# Antibody Fv designs against an Actinomycetes thiol-disulfide oxidoreductase

The Fv covered a surface of this thiol-disulfide oxidoreductase made of acidic loops, with leucine and valine side chains lying alongside. All structures and binding effects described here came from computer prediction, and none was measured.

Target sequence: MRRGLMLNDGDCGFCMRTAALVPRLGVDIDASTIQEVDLAALGVDADRAQVEMPYVHPDGRVDYGHRAFAAILATGPLPWRAVSRVMTSRAVDPLARRAYHWVAANREKLPGGTPSCALPPAAG

Starting Fv: VH: QVQLVESGGGVVQPGRSLRLSCAASGFTFSNYAMHWVRQAPGKGLEWVALIKDDGIQKYYADSVKGRFTISRDNSKNTVYLQVNTLRAEDTALYYCARQAPPYSGSSGYYLDYWGQGTLVTVSS VL: QSVLTQPPSVSAAPGQMVTISCSGSSSKLAYRLISWYQHLPGTAPKLLIYDNNKRPSGIPDRFSGSKSGTSVTLGITGLQTGDEADYYCGTYDGSRQALVFGGGTKLTVL

In silico complex, binder last:
Amino acid sequence: MRRGLMLNDGDCGFCMRTAALVPRLGVDIDASTIQEVDLAALGVDADRAQVEMPYVHPDGRVDYGHRAFAAILATGPLPWRAVSRVMTSRAVDPLARRAYHWVAANREKLPGGTPSCALPPAAG
Amino acid sequence: QVQLVESGGGVVQPGRSLRLSCAASGFTFSNYAMHWVRQAPGKGLEWVALIKDDGIQKYYADSVKGRFTISRDNSKNTVYLQVNTLRAEDTALYYCARQAPPYSGSSGYYLDYWGQGTLVTVSS
Amino acid sequence: QSVLTQPPSVSAAPGQMVTISCSGSSSKLAYRLISWYQHLPGTAPKLLIYDNNKRPSGIPDRFSGSKSGTSVTLGITGLQTGDEADYYCGTYDGSRQALVFGGGTKLTVL
Repeated sequence: MRRGLMLNDGDCGFCMRTAALVPRLGVDIDASTIQEVDLAALGVDADRAQVEMPYVHPDGRVDYGHRAFAAILATGPLPWRAVSRVMTSRAVDPLARRAYHWVAANREKLPGGTPSCALPPAAG
Repeated sequence: QVQLVESGGGVVQPGRSLRLSCAASGFTFSNYAMHWVRQAPGKGLEWVALIKDDGIQKYYADSVKGRFTISRDNSKNTVYLQVNTLRAEDTALYYCARQAPPYSGSSGYYLDYWGQGTLVTVSS
Repeated sequence: QSVLTQPPSVSAAPGQMVTISCSGSSSKLAYRLISWYQHLPGTAPKLLIYDNNKRPSGIPDRFSGSKSGTSVTLGITGLQTGDEADYYCGTYDGSRQALVFGGGTKLTVL
């Protein structure tokens, strides 16, 4: 795979709206949704993908959540690469993780959110 | 026993309109995205439209954008397709189909139950 | 507007096996999930295979799906005259929020 792959939640209106903004950052990635791909074939943990956005690196490593976003920014222009380093710094990393999880838990309440942004119901 | 029953087809002149209905039973209708798929005489299956369980997110094939409108009424377990400005190439058997699973997980999306279809014939 | 290509027809005798291929030009096909549908004359289409190789309840195991990279096939063994139908591969395109079907393959059992 030549470029990393961002995998957003295609059923969530908030996630689709925020994913549409990513090209404006000048980052060098491909985008798809978790609903259209074989997650196991990509080495993506399906349970984690439900709550944290995955990013599959060109080498096959997978990052999730705020670290996935940081990895995406690291492919972009210098200002975004600097933001990426700050987000993963020892002091900021725990705060960025908490902020990401708050957004993820409240996606249905944020602009563009839909009921399908909530966690999926139990299988069967 | 999941059941989907389409109705509202008929013979119409070009430029006229029809409203197709699909009555659903045997499952929790409000949990499922619903699709319309059509088959013109002697041709294969062509996807037409999708409405997600929220009733808000709606998507259309390029061939019908601006002319067709999908909607649903969860209180009546019914999905609708308003087909406007009909053309000869819209002549087809229109199927209603249920998207599975009701919410994404490690599985992709597919159409697990289909109705028998309702015929729309556009002739002068 | 099918981006999935299937042979227009295949045939075999009762009791034999056939495979039906499904291909596309996109490298993304390598990690997409494929479904297969059977359309018997005069009936509703029916799901045969989902998630590349899984069978829904009620589908006999003589129907199988496989996918290796961009090589996608439906296999049917022990052919019966009742298997004479049109067969479609399909995939969900999440970025377009659309379902995509192949052009279909007519199976004739001779």

Residues are numbered sequentially along each chain, and binder residues are marked VH or VL. At the start, VH reached target Asp11 and Gln35, while CDR-L1 ran along target Glu36 to Asp38. Each mutant was built on and compared with the best design so far, called the parent.

## 1. VL Y31V

VL Y31V, in CDR-L1, scored far below the parent and was dropped. The tyrosine had rested against target Met1, Leu5, Val37 and Leu42, with a backbone hydrogen bond to Asp38. The mutant could not be placed reliably, so its contacts were unknown. Valine was probably too small to cover this hydrophobic patch.

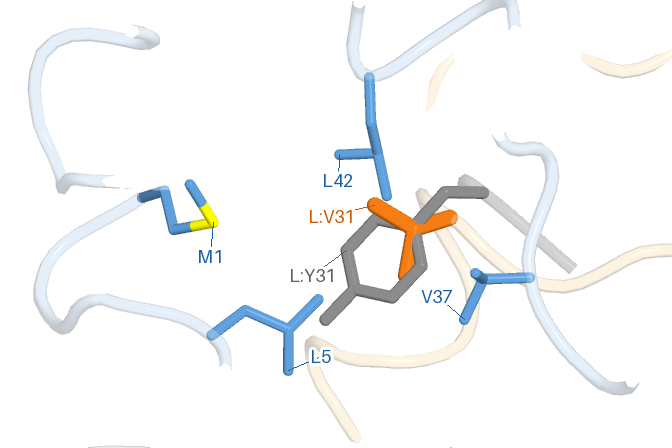
VL Y31V with target Met1, Leu5, Val37 and Leu42, showing the old side chain in gray, the new one in orange and target residues in blue. Each close-up shows one of several predicted models, with close polar atoms joined by dashes; the text follows the consensus of the predictions, so the two can differ.

## 2. VH Y103T, VL Y31I and VL L99W

Combining VH Y103T, VL Y31I and VL L99W was predicted to be very harmful, and the parent stayed. VH Tyr103 had touched target Pro120 and Pro121, while VL Leu99 had no stable contact. Again no dependable binding arrangement emerged. Losing the VL Tyr31 ring was a plausible cause, but the three changes could not be separated.

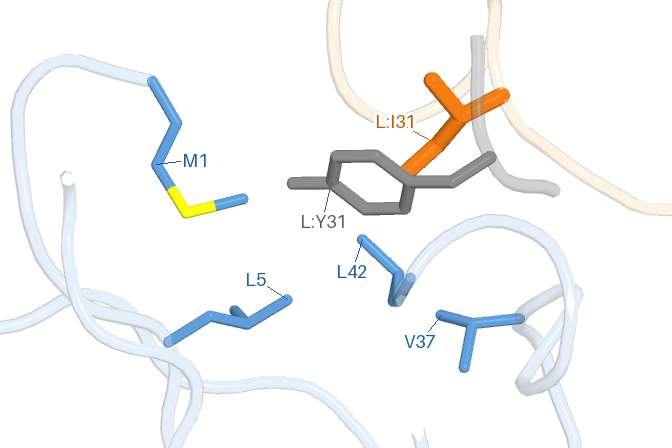
VL Y31I overlaid on the parent's pose, with target Met1, Leu5, Val37 and Leu42.

## 3. VH K52R, Q99R and S104R

With VH K52R, Q99R and S104R, predicted affinity was higher, and this mutant became the parent. In CDR-H3, VH Ser104 had hydrogen-bonded to target Gln35. Arginine instead formed a salt bridge with target Asp9 and hydrogen bonds to the backbone of Ser116 and Ala118, despite approaching the positive Arg107. VH Arg52 kept the lysine's salt bridge to target Asp11 but lost its bond to Gly10, and VH Arg99 made no lasting contact.

The Fv also shifted, breaking the bond from VH Gln57 to target Asp11. Added positive charge probably suited this acidic loop, though no single change could be credited.

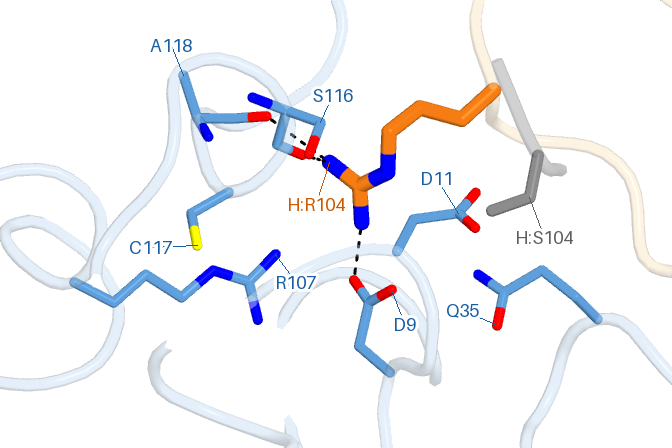
VH S104R with target Asp9, Asp11, Gln35, Arg107, Ser116 and Ala118.

## 4. VH G105N, VL L33Q and VL D93A

The mutant carrying VH G105N, VL L33Q and VL D93A scored far below the parent and was discarded. The VH Gly105 backbone had bonded to target Gln50, VL Leu33 had lain against target Val37 and Asp38, and VL Asp93 had sat near the like-charged target Glu36. With no trustworthy model of the new complex, the cause remained open.

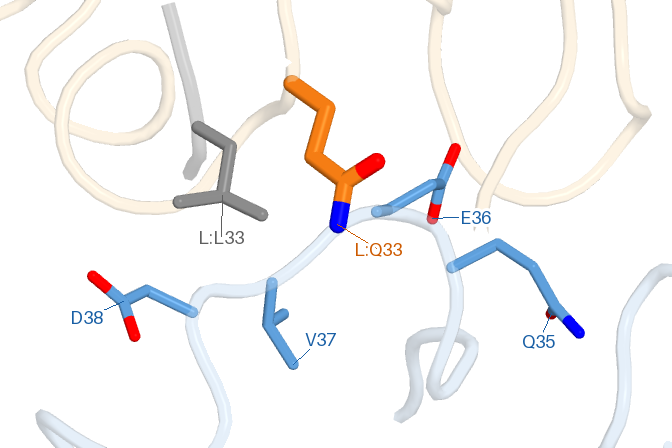
VL L33Q with target Gln35, Glu36, Val37 and Asp38.

## 5. VH G105V and Y109F

VH G105V with Y109F lowered predicted affinity, so neither was kept. Valine lost the glycine's backbone bond to target Gln50 and only grazed that helix. Phenylalanine still lay against target Asp11 and Gln35 but lacked the hydroxyl to bond with Asp11. These losses may have outweighed gains elsewhere, including a salt bridge from VH Arg99 to target Asp11.

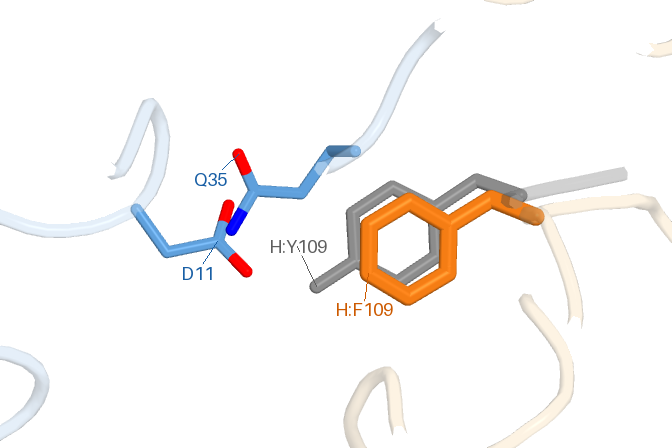
VH Y109F with target Asp11 and Gln35.

## 6. VH S106I

VH S106I, in CDR-H3, was predicted to be helpful and was carried forward. Serine had scarcely reached target Gln50, whereas isoleucine settled against Leu39, Ala46 and Gln50. The larger nonpolar side chain probably buried helical surface that serine had left uncovered.

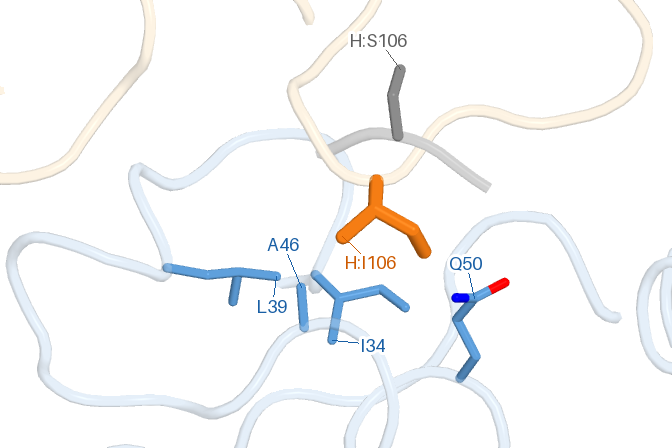
VH S106I with target Ile34, Leu39, Ala46 and Gln50.

## 7. VH Y103G

VH Y103G was predicted to be harmless but brought no gain, so the tyrosine stayed. Its contact with target Pro120 disappeared, as did that of VL Tyr31 with target Met1. Both contacts therefore appeared dispensable.

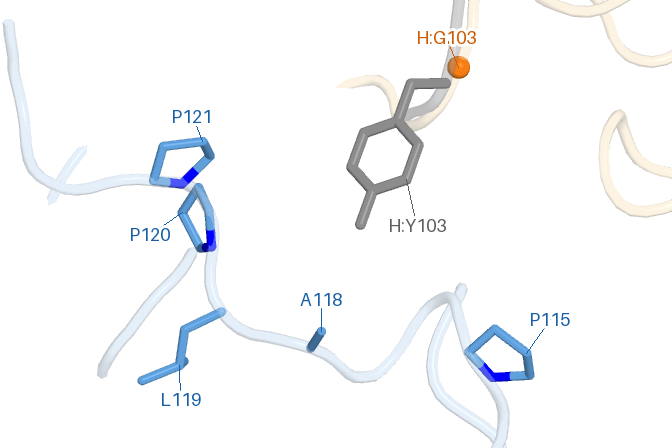
VH Y103G with target Pro115 and Ala118 to Pro121.

## 8. VH R104E

Predicted affinity was lower with VH R104E, and arginine was retained. Glutamate touched target Ser116 but lost the bond to its backbone, the salt bridge to Asp9 and the contact with Pro120. This suggested that the acidic loop mattered more to this position than the nearby target Arg107 did.

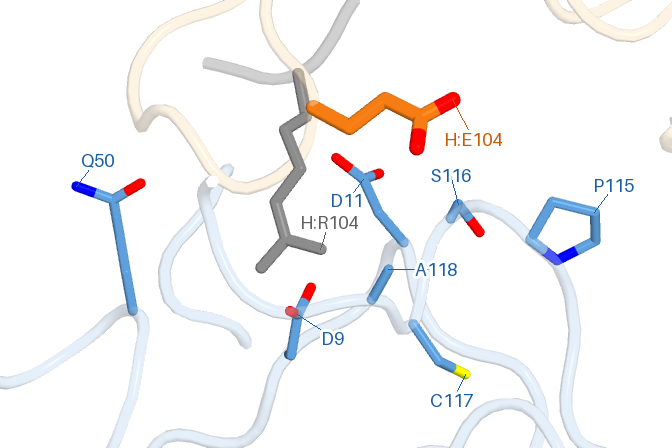
VH R104E with target Asp9, Asp11, Gln50 and Pro115 to Ala118.

## 9. VL Y31S

VL Y31S gave much lower predicted affinity and was rejected. Serine preserved the backbone bond to target Asp38 and still touched Val37 and Leu42, but no longer reached Met1 or Leu5. VH Gln57 also lost a bond to target Thr114. Together with the valine and isoleucine mutants, this suggested that the patch needed the breadth and reach of the tyrosine ring.

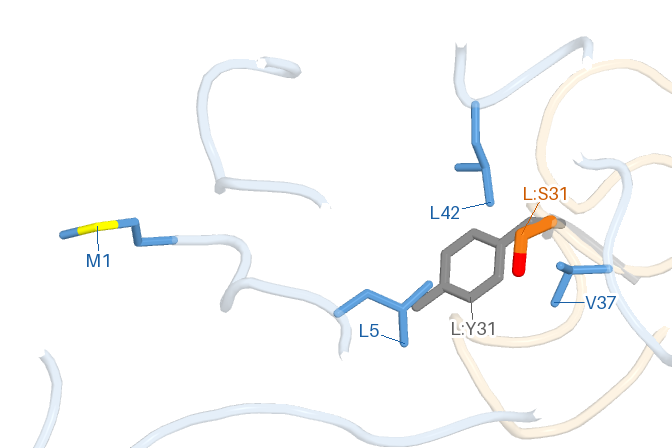
VL Y31S with target Met1, Leu5, Val37 and Leu42.

## 10. VL L33D

VL L33D was predicted to be severely harmful, leaving the parent in place. Leucine had covered target Val37 and Asp38 while its backbone paired with that of Glu36. The mutant's position on the target was uncertain, but a carboxylate here would probably forfeit nonpolar contact and be repelled by both acids.

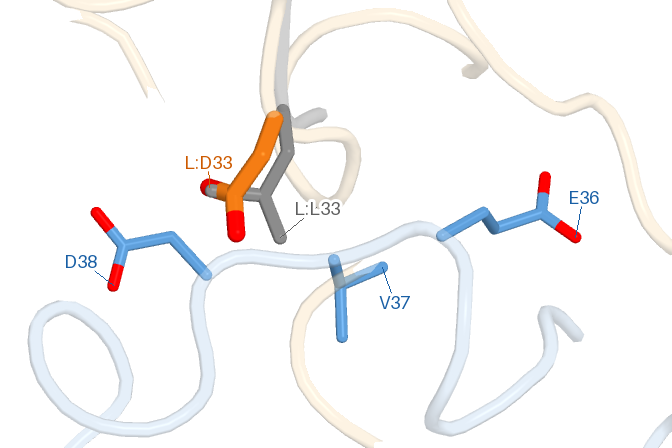
VL L33D overlaid on the parent's pose, with target Glu36, Val37 and Asp38.

## 11. VH Y103P, VL R32W and VL L33M

Together, VH Y103P, VL R32W and VL L33M scored below the parent and were set aside. VL Trp32 only brushed target Glu36, where arginine had made a salt bridge. VL Met33 preserved the leucine's contacts, and VH Pro103 met target Asp11 and Ser116 in place of Pro120. Elsewhere, VH Gln57 lost bonds to target Thr114 and Ser116, while VH Arg99 gained a salt bridge to target Asp11. These mixed effects singled out no cause.

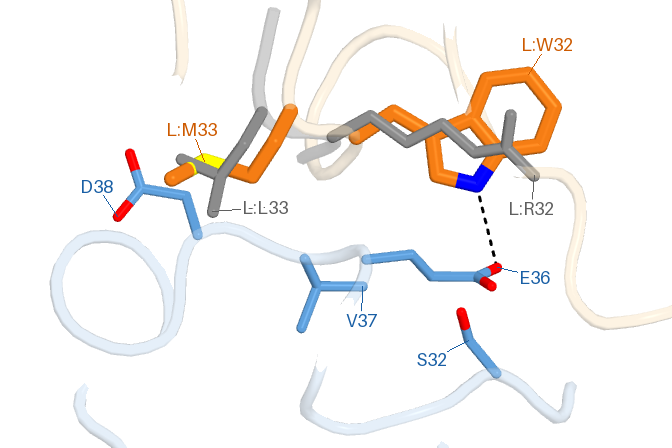
VL L33M and R32W with target Ser32, Glu36, Val37 and Asp38.

## 12. VL D93Y

VL D93Y, in CDR-L3, left predicted affinity about the same and was not adopted. It removed a negative charge near target Glu36, but tyrosine found no stable partner. The Fv shifted, and VH Arg52 exchanged its salt bridge with target Asp11 for bonds to the backbone of Gly10 and Asp11. Any relief of repulsion may have been small or offset by this rearrangement.

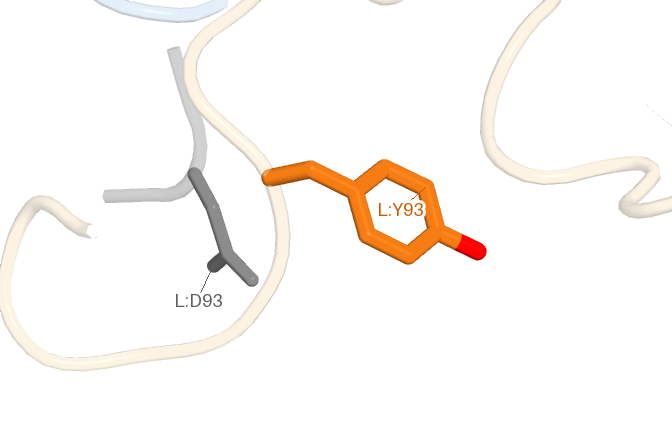
VL D93Y with the parent overlaid on the mutant's pose and no target residue close enough to draw.

## 13. VL R32L and G94S

The pair VL R32L and G94S scored above the parent and replaced it. VL Ser94 kept the glycine's backbone bond to target Glu36, added a hydrogen bond to Thr33, and fitted against Gly10, Thr33 and Glu36. VL Leu32 still touched target Glu36, without the salt bridge. The VH Gly105 backbone also gained a bond to target Gln35. The serine's contacts offered a likely explanation, but neither change was tested alone.

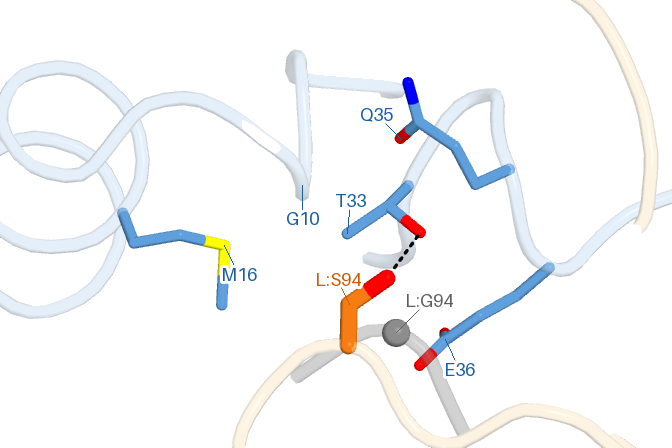
VL G94S with target Gly10, Met16, Thr33, Gln35 and Glu36.

## 14. VL Y92W, S94R and S95G

With VL Y92W, S94R and S95G, predicted affinity was far lower, and none was kept. VL Trp92 hydrogen-bonded to target Glu36, which tyrosine had only skimmed, and VL Gly95 lost the serine's faint contacts. VL Arg94 reached target Asn8, Met16 and Ser32 but gave up Thr33 and Gly10, while VL Gln97 lost its bond to target Gly10. Despite the new contacts, the bulkier side chains may have disturbed the fit of CDR-L3.

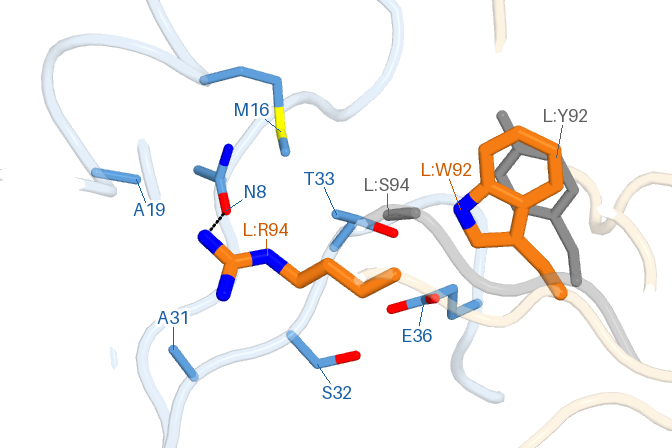
VL S94R and Y92W with target Asn8, Met16, Ser32, Thr33 and Glu36, the parent overlaid on the mutant's pose.

## The final design and what the target favored

Mutant 13 was the best design. It carried VH K52R, Q99R, S104R and S106I with VL R32L and G94S, and scored far above the start, with moderate confidence in its predicted interface.

Final Fv: VH: QVQLVESGGGVVQPGRSLRLSCAASGFTFSNYAMHWVRQAPGKGLEWVALIRDDGIQKYYADSVKGRFTISRDNSKNTVYLQVNTLRAEDTALYYCARRAPPYRGISGYYLDYWGQGTLVTVSS VL: QSVLTQPPSVSAAPGQMVTISCSGSSSKLAYLLISWYQHLPGTAPKLLIYDNNKRPSGIPDRFSGSKSGTSVTLGITGLQTGDEADYYCGTYDSSRQALVFGGGTKLTVL

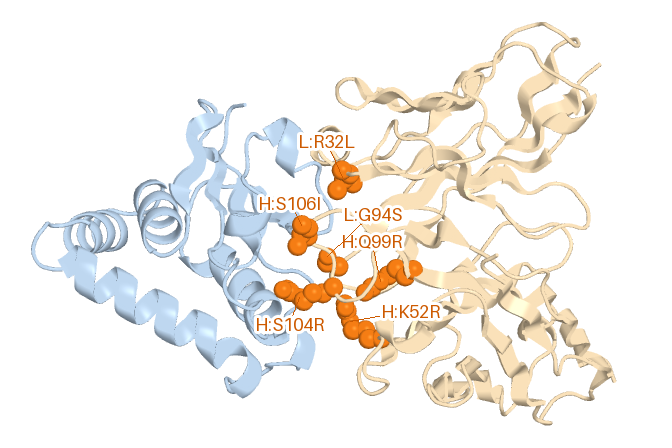
The final complex, with the target in pale blue, the binder in pale orange and side chains that differ from the start as orange spheres.

At the target's Asp9 and Asp11 loop, the predictions favored positive charge and hydrogen-bond donors, supplied by VH Arg52, Arg104 and Tyr109. On the neighboring surfaces they favored nonpolar bulk: the VL Tyr31 ring over target Leu5, Val37 and Leu42, VL Leu33 against target Val37, and VH Ile106 against target Ala46 and Gln50. The best model also retained CDR-L1 backbone bonds to target Glu36 and Asp38, and placed the small, polar VL Ser94 beside target Thr33.

VH position 103 and VL position 93 each tolerated a very different side chain, and the salt bridge to target Glu36 appeared optional. The predictions argued against shrinking VL Tyr31 or placing an acid at VL position 33 or VH position 104. Less firmly, because the changes came in groups, they also disfavored enlarging VH Gly105, removing the VH Tyr109 hydroxyl, and adding bulk at VL positions 92 and 94.